The starting design is a 73-residue helical minibinder directed at an RNA methyltransferase from Chloroflexota, or possibly one domain of that enzyme. All structures and outcomes described here are computational predictions, and no binding was measured.

Target sequence: MTNWQSAAEAIKRTYTAKGRVASGCYSIEGIRLHERALRANAPLQLVLAAERYQEQPPARVQQLLAALPAADIPVYTVPDEVMTDLTDGRSLGGFLGLVKLPPPPALDAITQTPHPLLLITVDVVDPGNLGAMLRTGHASGITAFITIGGSDPFHSKAVRTSMGSLFKIPILPQADPGLLLAHLKKANIQTVGATAQNGIPLPQADFSGRGTAVFMGSEYFGLPEAIAHQLDSLVTIPMAEGIDSLSINAATAVILYEIGRKNV

Starting binder: MSKKEKLEKAVKKNKKKMYEMLKKILETKLDDGLITKEEFDREMKEAEKKLAKMKSLEEVKEYQEEVKAKWLN

This is the structural model for those sequences.
Amino acid sequence: MTNWQSAAEAIKRTYTAKGRVASGCYSIEGIRLHERALRANAPLQLVLAAERYQEQPPARVQQLLAALPAADIPVYTVPDEVMTDLTDGRSLGGFLGLVKLPPPPALDAITQTPHPLLLITVDVVDPGNLGAMLRTGHASGITAFITIGGSDPFHSKAVRTSMGSLFKIPILPQADPGLLLAHLKKANIQTVGATAQNGIPLPQADFSGRGTAVFMGSEYFGLPEAIAHQLDSLVTIPMAEGIDSLSINAATAVILYEIGRKNV
Amino acid sequence: MSKKEKLEKAVKKNKKKMYEMLKKILETKLDDGLITKEEFDREMKEAEKKLAKMKSLEEVKEYQEEVKAKWLN
């Protein structure tokens, strides 16, 4: 127990962008996400476990508490009220883990896969949407997740909403849009942006090329014109009368599903 | 409702929408430690003053572009 205070401070440091950069780490929360991190061999540095698990933990928790030391991951027991504070009242799982940030993948590695399907977010504000979009992309077969501006995909809320997809999909945070677009063009990857109006109706769009990069804009402002004008095409999801938009994650799911359907 | 009243209602609705969008953007930055509480409060107070003076949809749209340039890079 005497060293849980410094472990808790290390976790707390990851709750800000500056702290993630300075430590080179992010955090994960809950039993399920720790199980997924272990299966993916994510670089867990340490884990905090709630004090209540000292006596008669459920079998699932007992298995996790055994697996962590077996993988040479230090486990610190913390008071239950500390766990509650660190999780902002979400203490249901009673686990917090410190994970080393992966090195960002090289743009060439991303663009040179045989059939790239890339999801690019531009100025997505809510980290919860960002993690949900990563999960949707993972389920839809994206080969990489790339952010331009907006929130950090390693923000604790994005990590939670990604449901472990962050361990499975290469993530390039804060890409330079000019550099990215140049690499996509060189690699002959079709660039497609989503717009609420005046794009090619999605069912009529062609996706038969070497690969596709899908650009999704801000929840509030859509794609910046400067980026949209550089894309090969813009697509619009046709909607019933009386409704003019979907949530950004729903739009992502519809577009990625259509691309997959056309390439089966 | 007259055409003037419809336009005034649309401007008021869009001003409220812009205020809420800015608030969400700044709350996210505050939460991630990119701005301070003092900076958040100052920016929201300034936004309230600017929005109060706006009378047209074009002015609100121009402000939207300022917010995007300042906060979404």

The binder lays its first helix across loops of the target. Its M21, K24, I25 and T28 cover a patch formed by target V125, Y220 and F221. Further along, binder D31 hydrogen-bonds to target H155, while binder D32 and L34 meet the region around target A17. Binder Q64 and K68, in the third helix, and L72, in the terminal loop, also gather around target F221.

## Variant 1: position 72

Binder L72 rests against target D123 and F221. With L to H at position 72, predicted binding is essentially unchanged. Histidine keeps both contacts and adds hydrogen bonds to target S218 and the D123 backbone, which may only repay the cost of removing water from a polar ring. The starting design remains the incumbent, the best design so far.

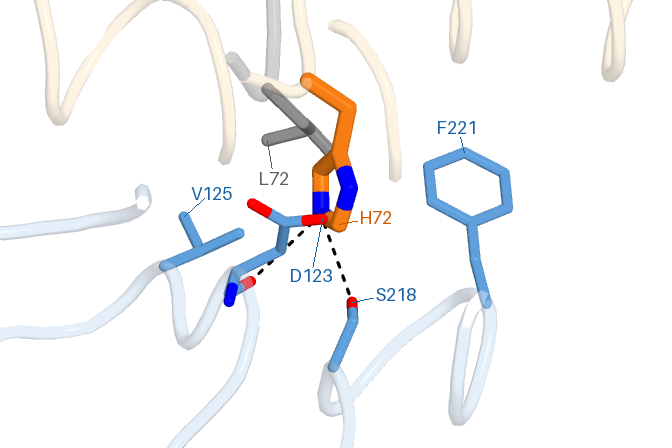
L to H at position 72, with the old side chain gray, the new one orange, and target D123, V125, S218 and F221 blue. The close-ups each come from a single predicted structure, whose polar contacts are dashed; a bond that most other predictions lack is treated as absent in the text.

## Variant 2: positions 21, 24 and 32

This variant combines M to K at position 21, K to Y at position 24 and D to T at position 32. The first two original residues touch target Y220, the methionine also meets F221, and the aspartate engages A17, R20 and H155. The combination is predicted to destabilize the complex severely and is dropped. No reliable pose emerges, so the cause is uncertain, although a hydrophobic contact and a salt bridge are both put at risk.

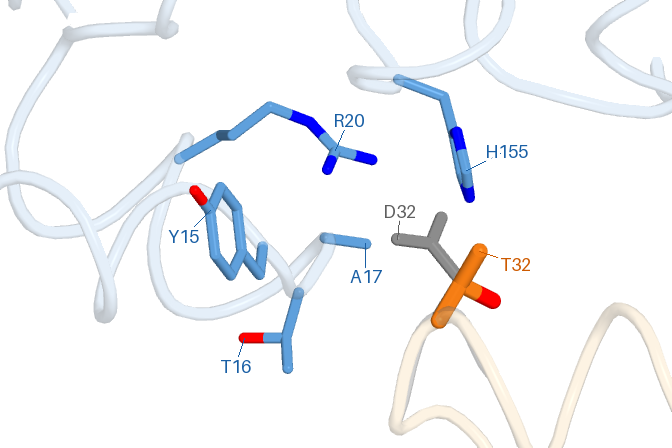
D to T at position 32 near target A17, R20 and H155, with the variant superimposed on the earlier pose.

## Variant 3: positions 18, 25 and 34

The mutations are M to Y at position 18, I to Q at position 25 and L to E at position 34. Beforehand, the methionine grazes target F221, the isoleucine contacts V125 and F221, and the leucine lies against A17. The modelled interaction is about as strong as before, and the incumbent stays. In a shifted pose, the tyrosine leans on target F221, the glutamine keeps only V125, and the glutamate reaches T16 and the A17 backbone. Contacts lost by binder K24, T28 and D31 may offset the gains.

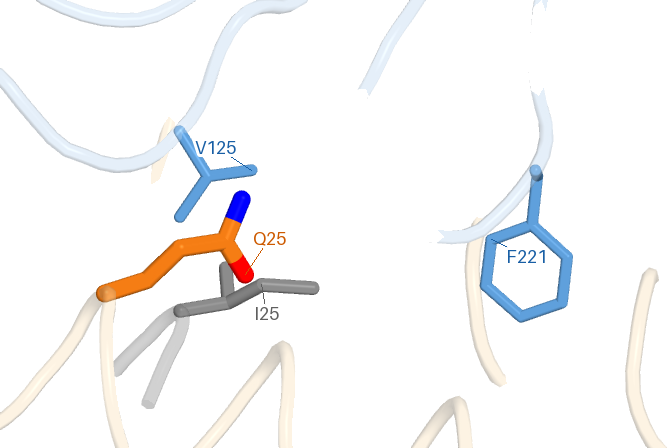
I to Q at position 25, beside target V125 and F221.

## Variant 4: position 32

Binder D32 hydrogen-bonds to the target A17 backbone, touches H155 and forms a salt bridge with R20. D to E at position 32 is computed to be roughly neutral and is not kept. The longer side chain retains target R20 and H155 but loses A17. A new salt bridge between binder K24 and target D126 may compensate.

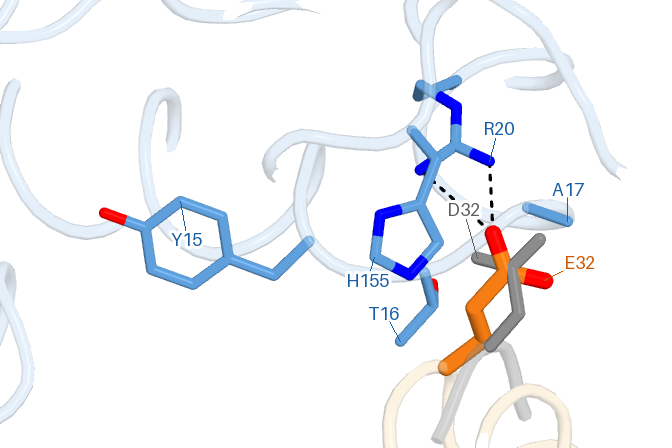
D to E at position 32, with target T16, A17, R20 and H155.

## Variant 5: position 68

K to R at position 68 replaces a lysine lying against target F221. The modelled interface improves, and this variant becomes the incumbent. Arginine touches both target F221 and P224, while binder L72 gains contact with target V125 and a backbone hydrogen bond to G150. The broad guanidinium group probably offers more packing surface while preserving the charge.

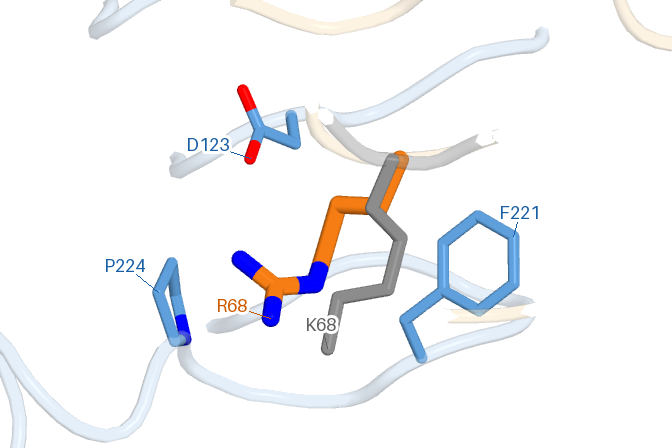
K to R at position 68, among target D123, F221 and P224.

## Variant 6: position 64

Binder Q64 also borders target F221. Q to Y at position 64 is predicted to stabilize the complex and is carried forward. Tyrosine keeps the same partner, and its ring plausibly suits a phenylalanine better than a polar amide does. Nearby contacts rearrange: binder K17 now meets target Y220 and F221, while binder I25 and R68 leave F221.

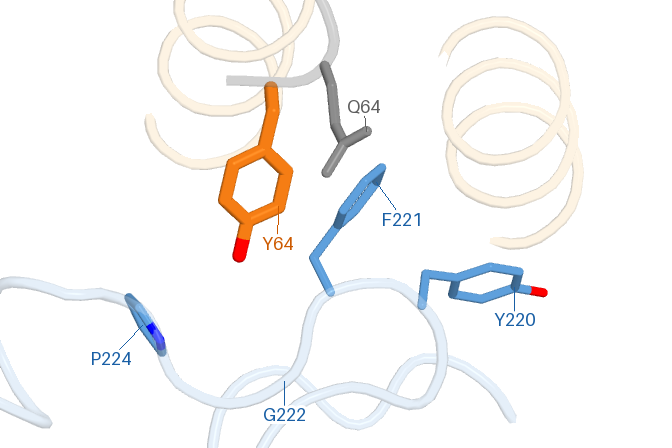
Q to Y at position 64, with target Y220, F221, G222 and P224.

## Variant 7: position 28

In the incumbent, binder T28 sits against target P127. After T to S at position 28, predicted binding is sharply reduced, so threonine stays. Serine only brushes target V125 and P127, suggesting that the threonine methyl group fills a small but important space.

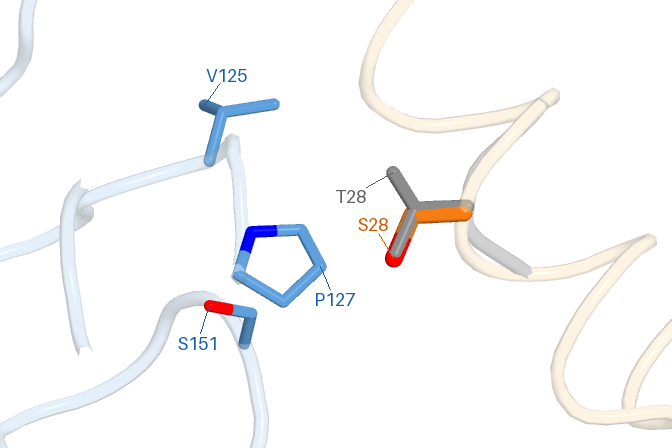
T to S at position 28, near target V125, P127 and S151.

## Variant 8: position 68

Binder R68 now forms a salt bridge with target D123 as well as touching P224. R to N at position 68 is computed to be highly unfavorable and is discarded. Asparagine hydrogen-bonds to target D123 but loses P224. A short, neutral amide apparently replaces neither the reach nor the charge of arginine.

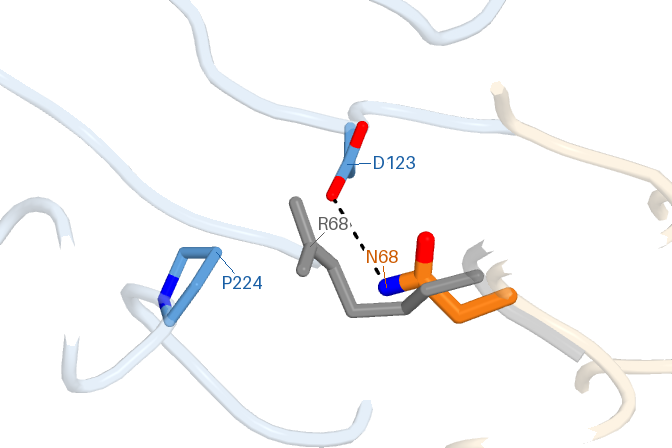
R to N at position 68, beside target D123 and P224.

## Variant 9: positions 21, 49 and 62

Here M to F at position 21 accompanies K to E at position 49 and E to K at position 62. Only the methionine has steady partners, namely target V125, Y220 and F221. The modelled interaction gets stronger, and all three mutations enter the incumbent. Phenylalanine lies against target Y220 and F221, while the other two positions still make no lasting contact. Binder K24 gains contact with target Y220, and binder T28 hydrogen-bonds to the target V125 backbone. Aromatic packing is a plausible explanation, but its effect cannot be separated from the two charge reversals.

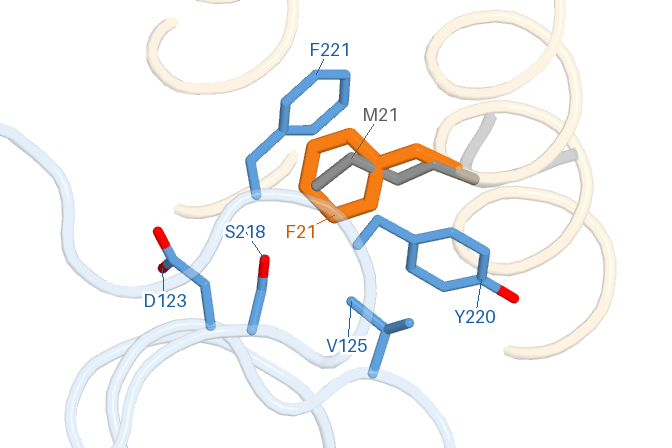
M to F at position 21, with target V125, Y220 and F221 among its neighbours.

## Variant 10: position 68

R to M at position 68 exchanges the arginine contacting target D123 and P224 for a flexible, uncharged residue. The modelled interface deteriorates greatly, and arginine is retained. The binder cannot be placed with confidence, so loss of the salt bridge is only a likely cause.

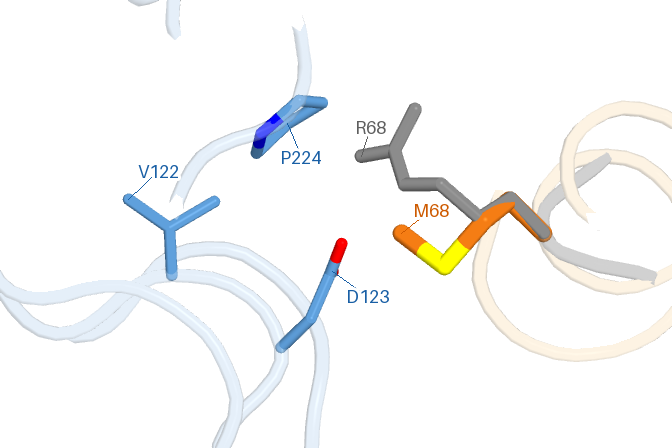
R to M at position 68 near target V122, D123 and P224, with the variant overlaid on the earlier pose.

## Variant 11: position 32

D to E at position 32 is now made in the current incumbent, whose aspartate engages target T16, A17, R20 and H155. Predicted binding is greatly reduced, and the mutation is dropped. Glutamate again keeps the salt bridge to target R20 and loses the A17 hydrogen bonds. This time, however, binder K24 loses its salt bridge to target D126, and binder L34 leaves target A17. The contrast with variant 4 suggests that the extra methylene is tolerated only when other contacts compensate.

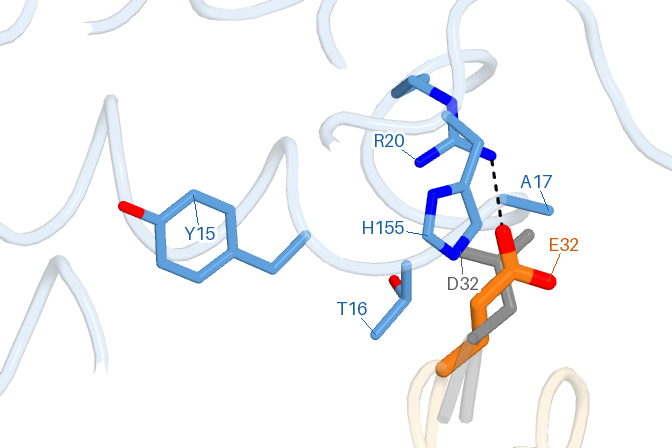
D to E at position 32, alongside target Y15, T16, A17, R20 and H155.

## Variant 12: positions 24, 32 and 64

This variant carries K to V at position 24, D to Q at position 32 and Y to F at position 64. The lysine pairs with target D126 and touches V125 and Y220, the aspartate holds A17 and R20, and the tyrosine meets F221. Together the mutations are computed to be strongly unfavorable, and none is kept. There is no dependable pose to interpret. Removing two salt-bridging charges may matter, but no single mutation can be blamed.

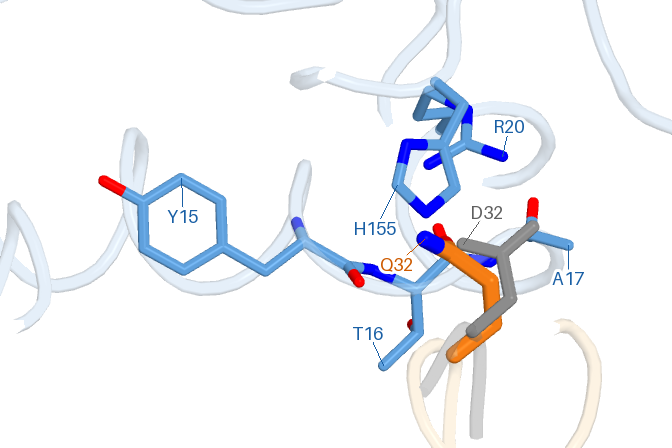
D to Q at position 32 near target A17, R20 and H155, with the variant placed on the earlier pose.

## Variant 13: position 32

D to N at position 32 preserves the size of the residue contacting target T16, A17, R20 and H155 while removing its charge. The modelled interaction gets much weaker, leaving the incumbent in place. Asparagine makes only a hydrogen bond to target H155, and binder D31 and L34 lose their respective contacts with target H155 and A17. The carboxylate probably anchors this whole end of the helix.

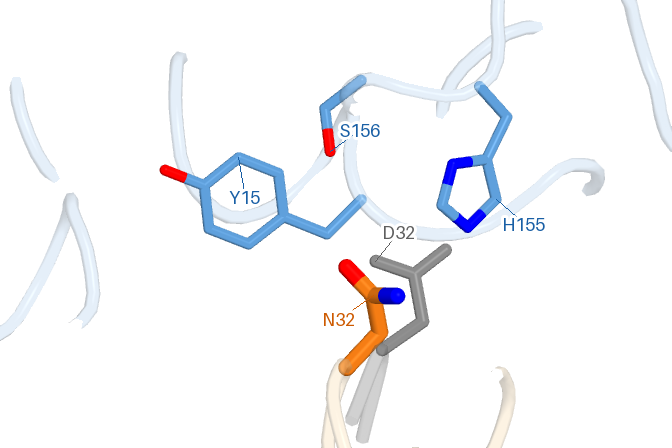
D to N at position 32 near target Y15, H155 and S156, with the old binder superimposed on the new pose.

## Variant 14: positions 25, 32 and 72

I to W at position 25, D to W at position 32 and L to F at position 72 enlarge residues that contact target V125, the A17 region and D123, respectively. The set is predicted to destabilize the complex markedly and is not adopted. Binder W25 and F72 keep their partners, whereas W32 lies against target A17, D152 and Q174 without the former hydrogen bonds or salt bridge. That loss could explain the result, though the other mutations may contribute.

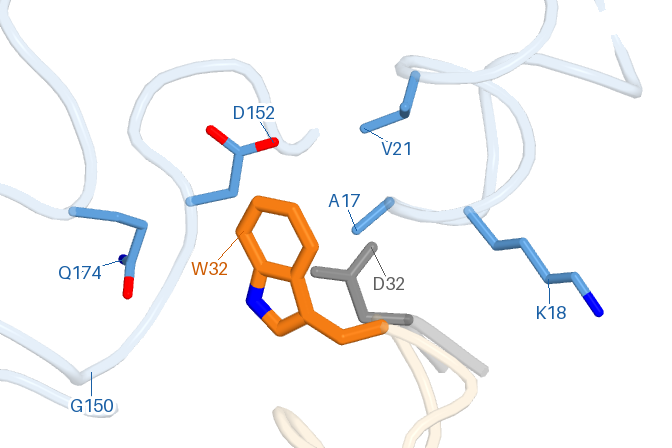
D to W at position 32 near target A17, D152 and Q174, with the old binder overlaid on the new pose.

## Variant 15: position 68

R to L at position 68 puts a branched hydrocarbon where arginine meets target D123 and P224. The modelled interface deteriorates severely, and the incumbent stands. Leucine scarcely reaches target D123 and cannot complement its charge, which is the likely cause. Distant contacts of binder D31 and D32 with target H155 also disappear, as does a hydrogen bond to A17.

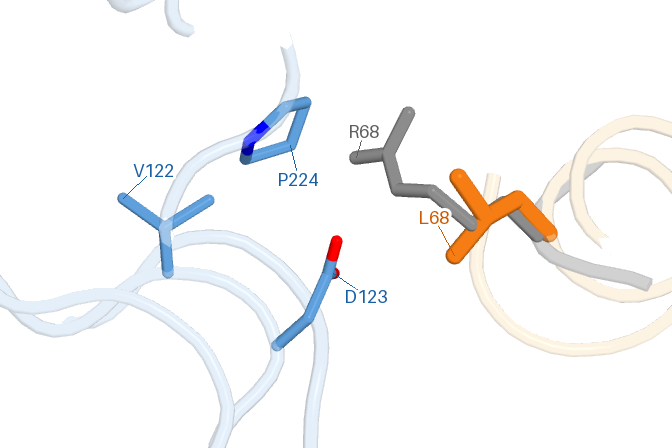
R to L at position 68, beside target V122, D123 and P224.

## The final design and the target's preferences

The best design is variant 9, whose predicted binding is greatly improved over the start. It carries M to F at position 21, K to E at position 49, E to K at position 62, Q to Y at position 64 and K to R at position 68.

Final binder: MSKKEKLEKAVKKNKKKMYEFLKKILETKLDDGLITKEEFDREMKEAEEKLAKMKSLEEVKKYYEEVRAKWLN

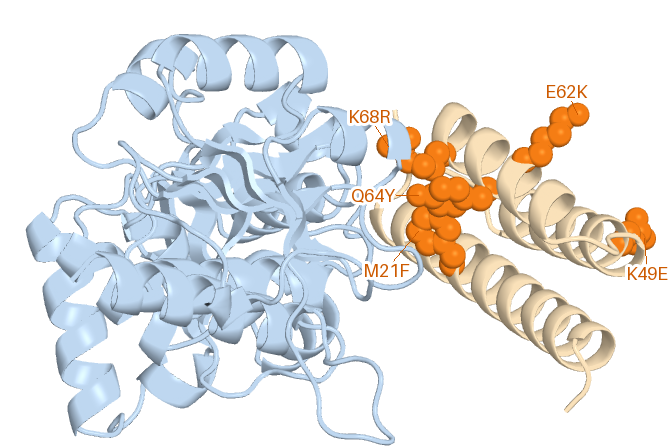
The final complex, with the target pale blue, the binder pale orange and side chains that differ from the start as orange spheres.

The predictions favor a binder that surrounds target Y220 and F221 with aromatic and aliphatic surface. Tyrosine suits binder position 64, and phenylalanine appears to suit position 21, although it was tested only alongside other mutations. Next to this patch, binder I25 covers target V125, binder K24 pairs with target D126, and position 28 favors threonine over serine against target P127.

Two charged binder positions flank the patch. Position 32 favors aspartate, which can engage both target R20 and the A17 backbone, whereas glutamate is neutral at best. Position 68 favors arginine, which spans target D123 and P224. The changes to avoid, according to the predictions, are removing either charge and trimming the methyl group at position 28.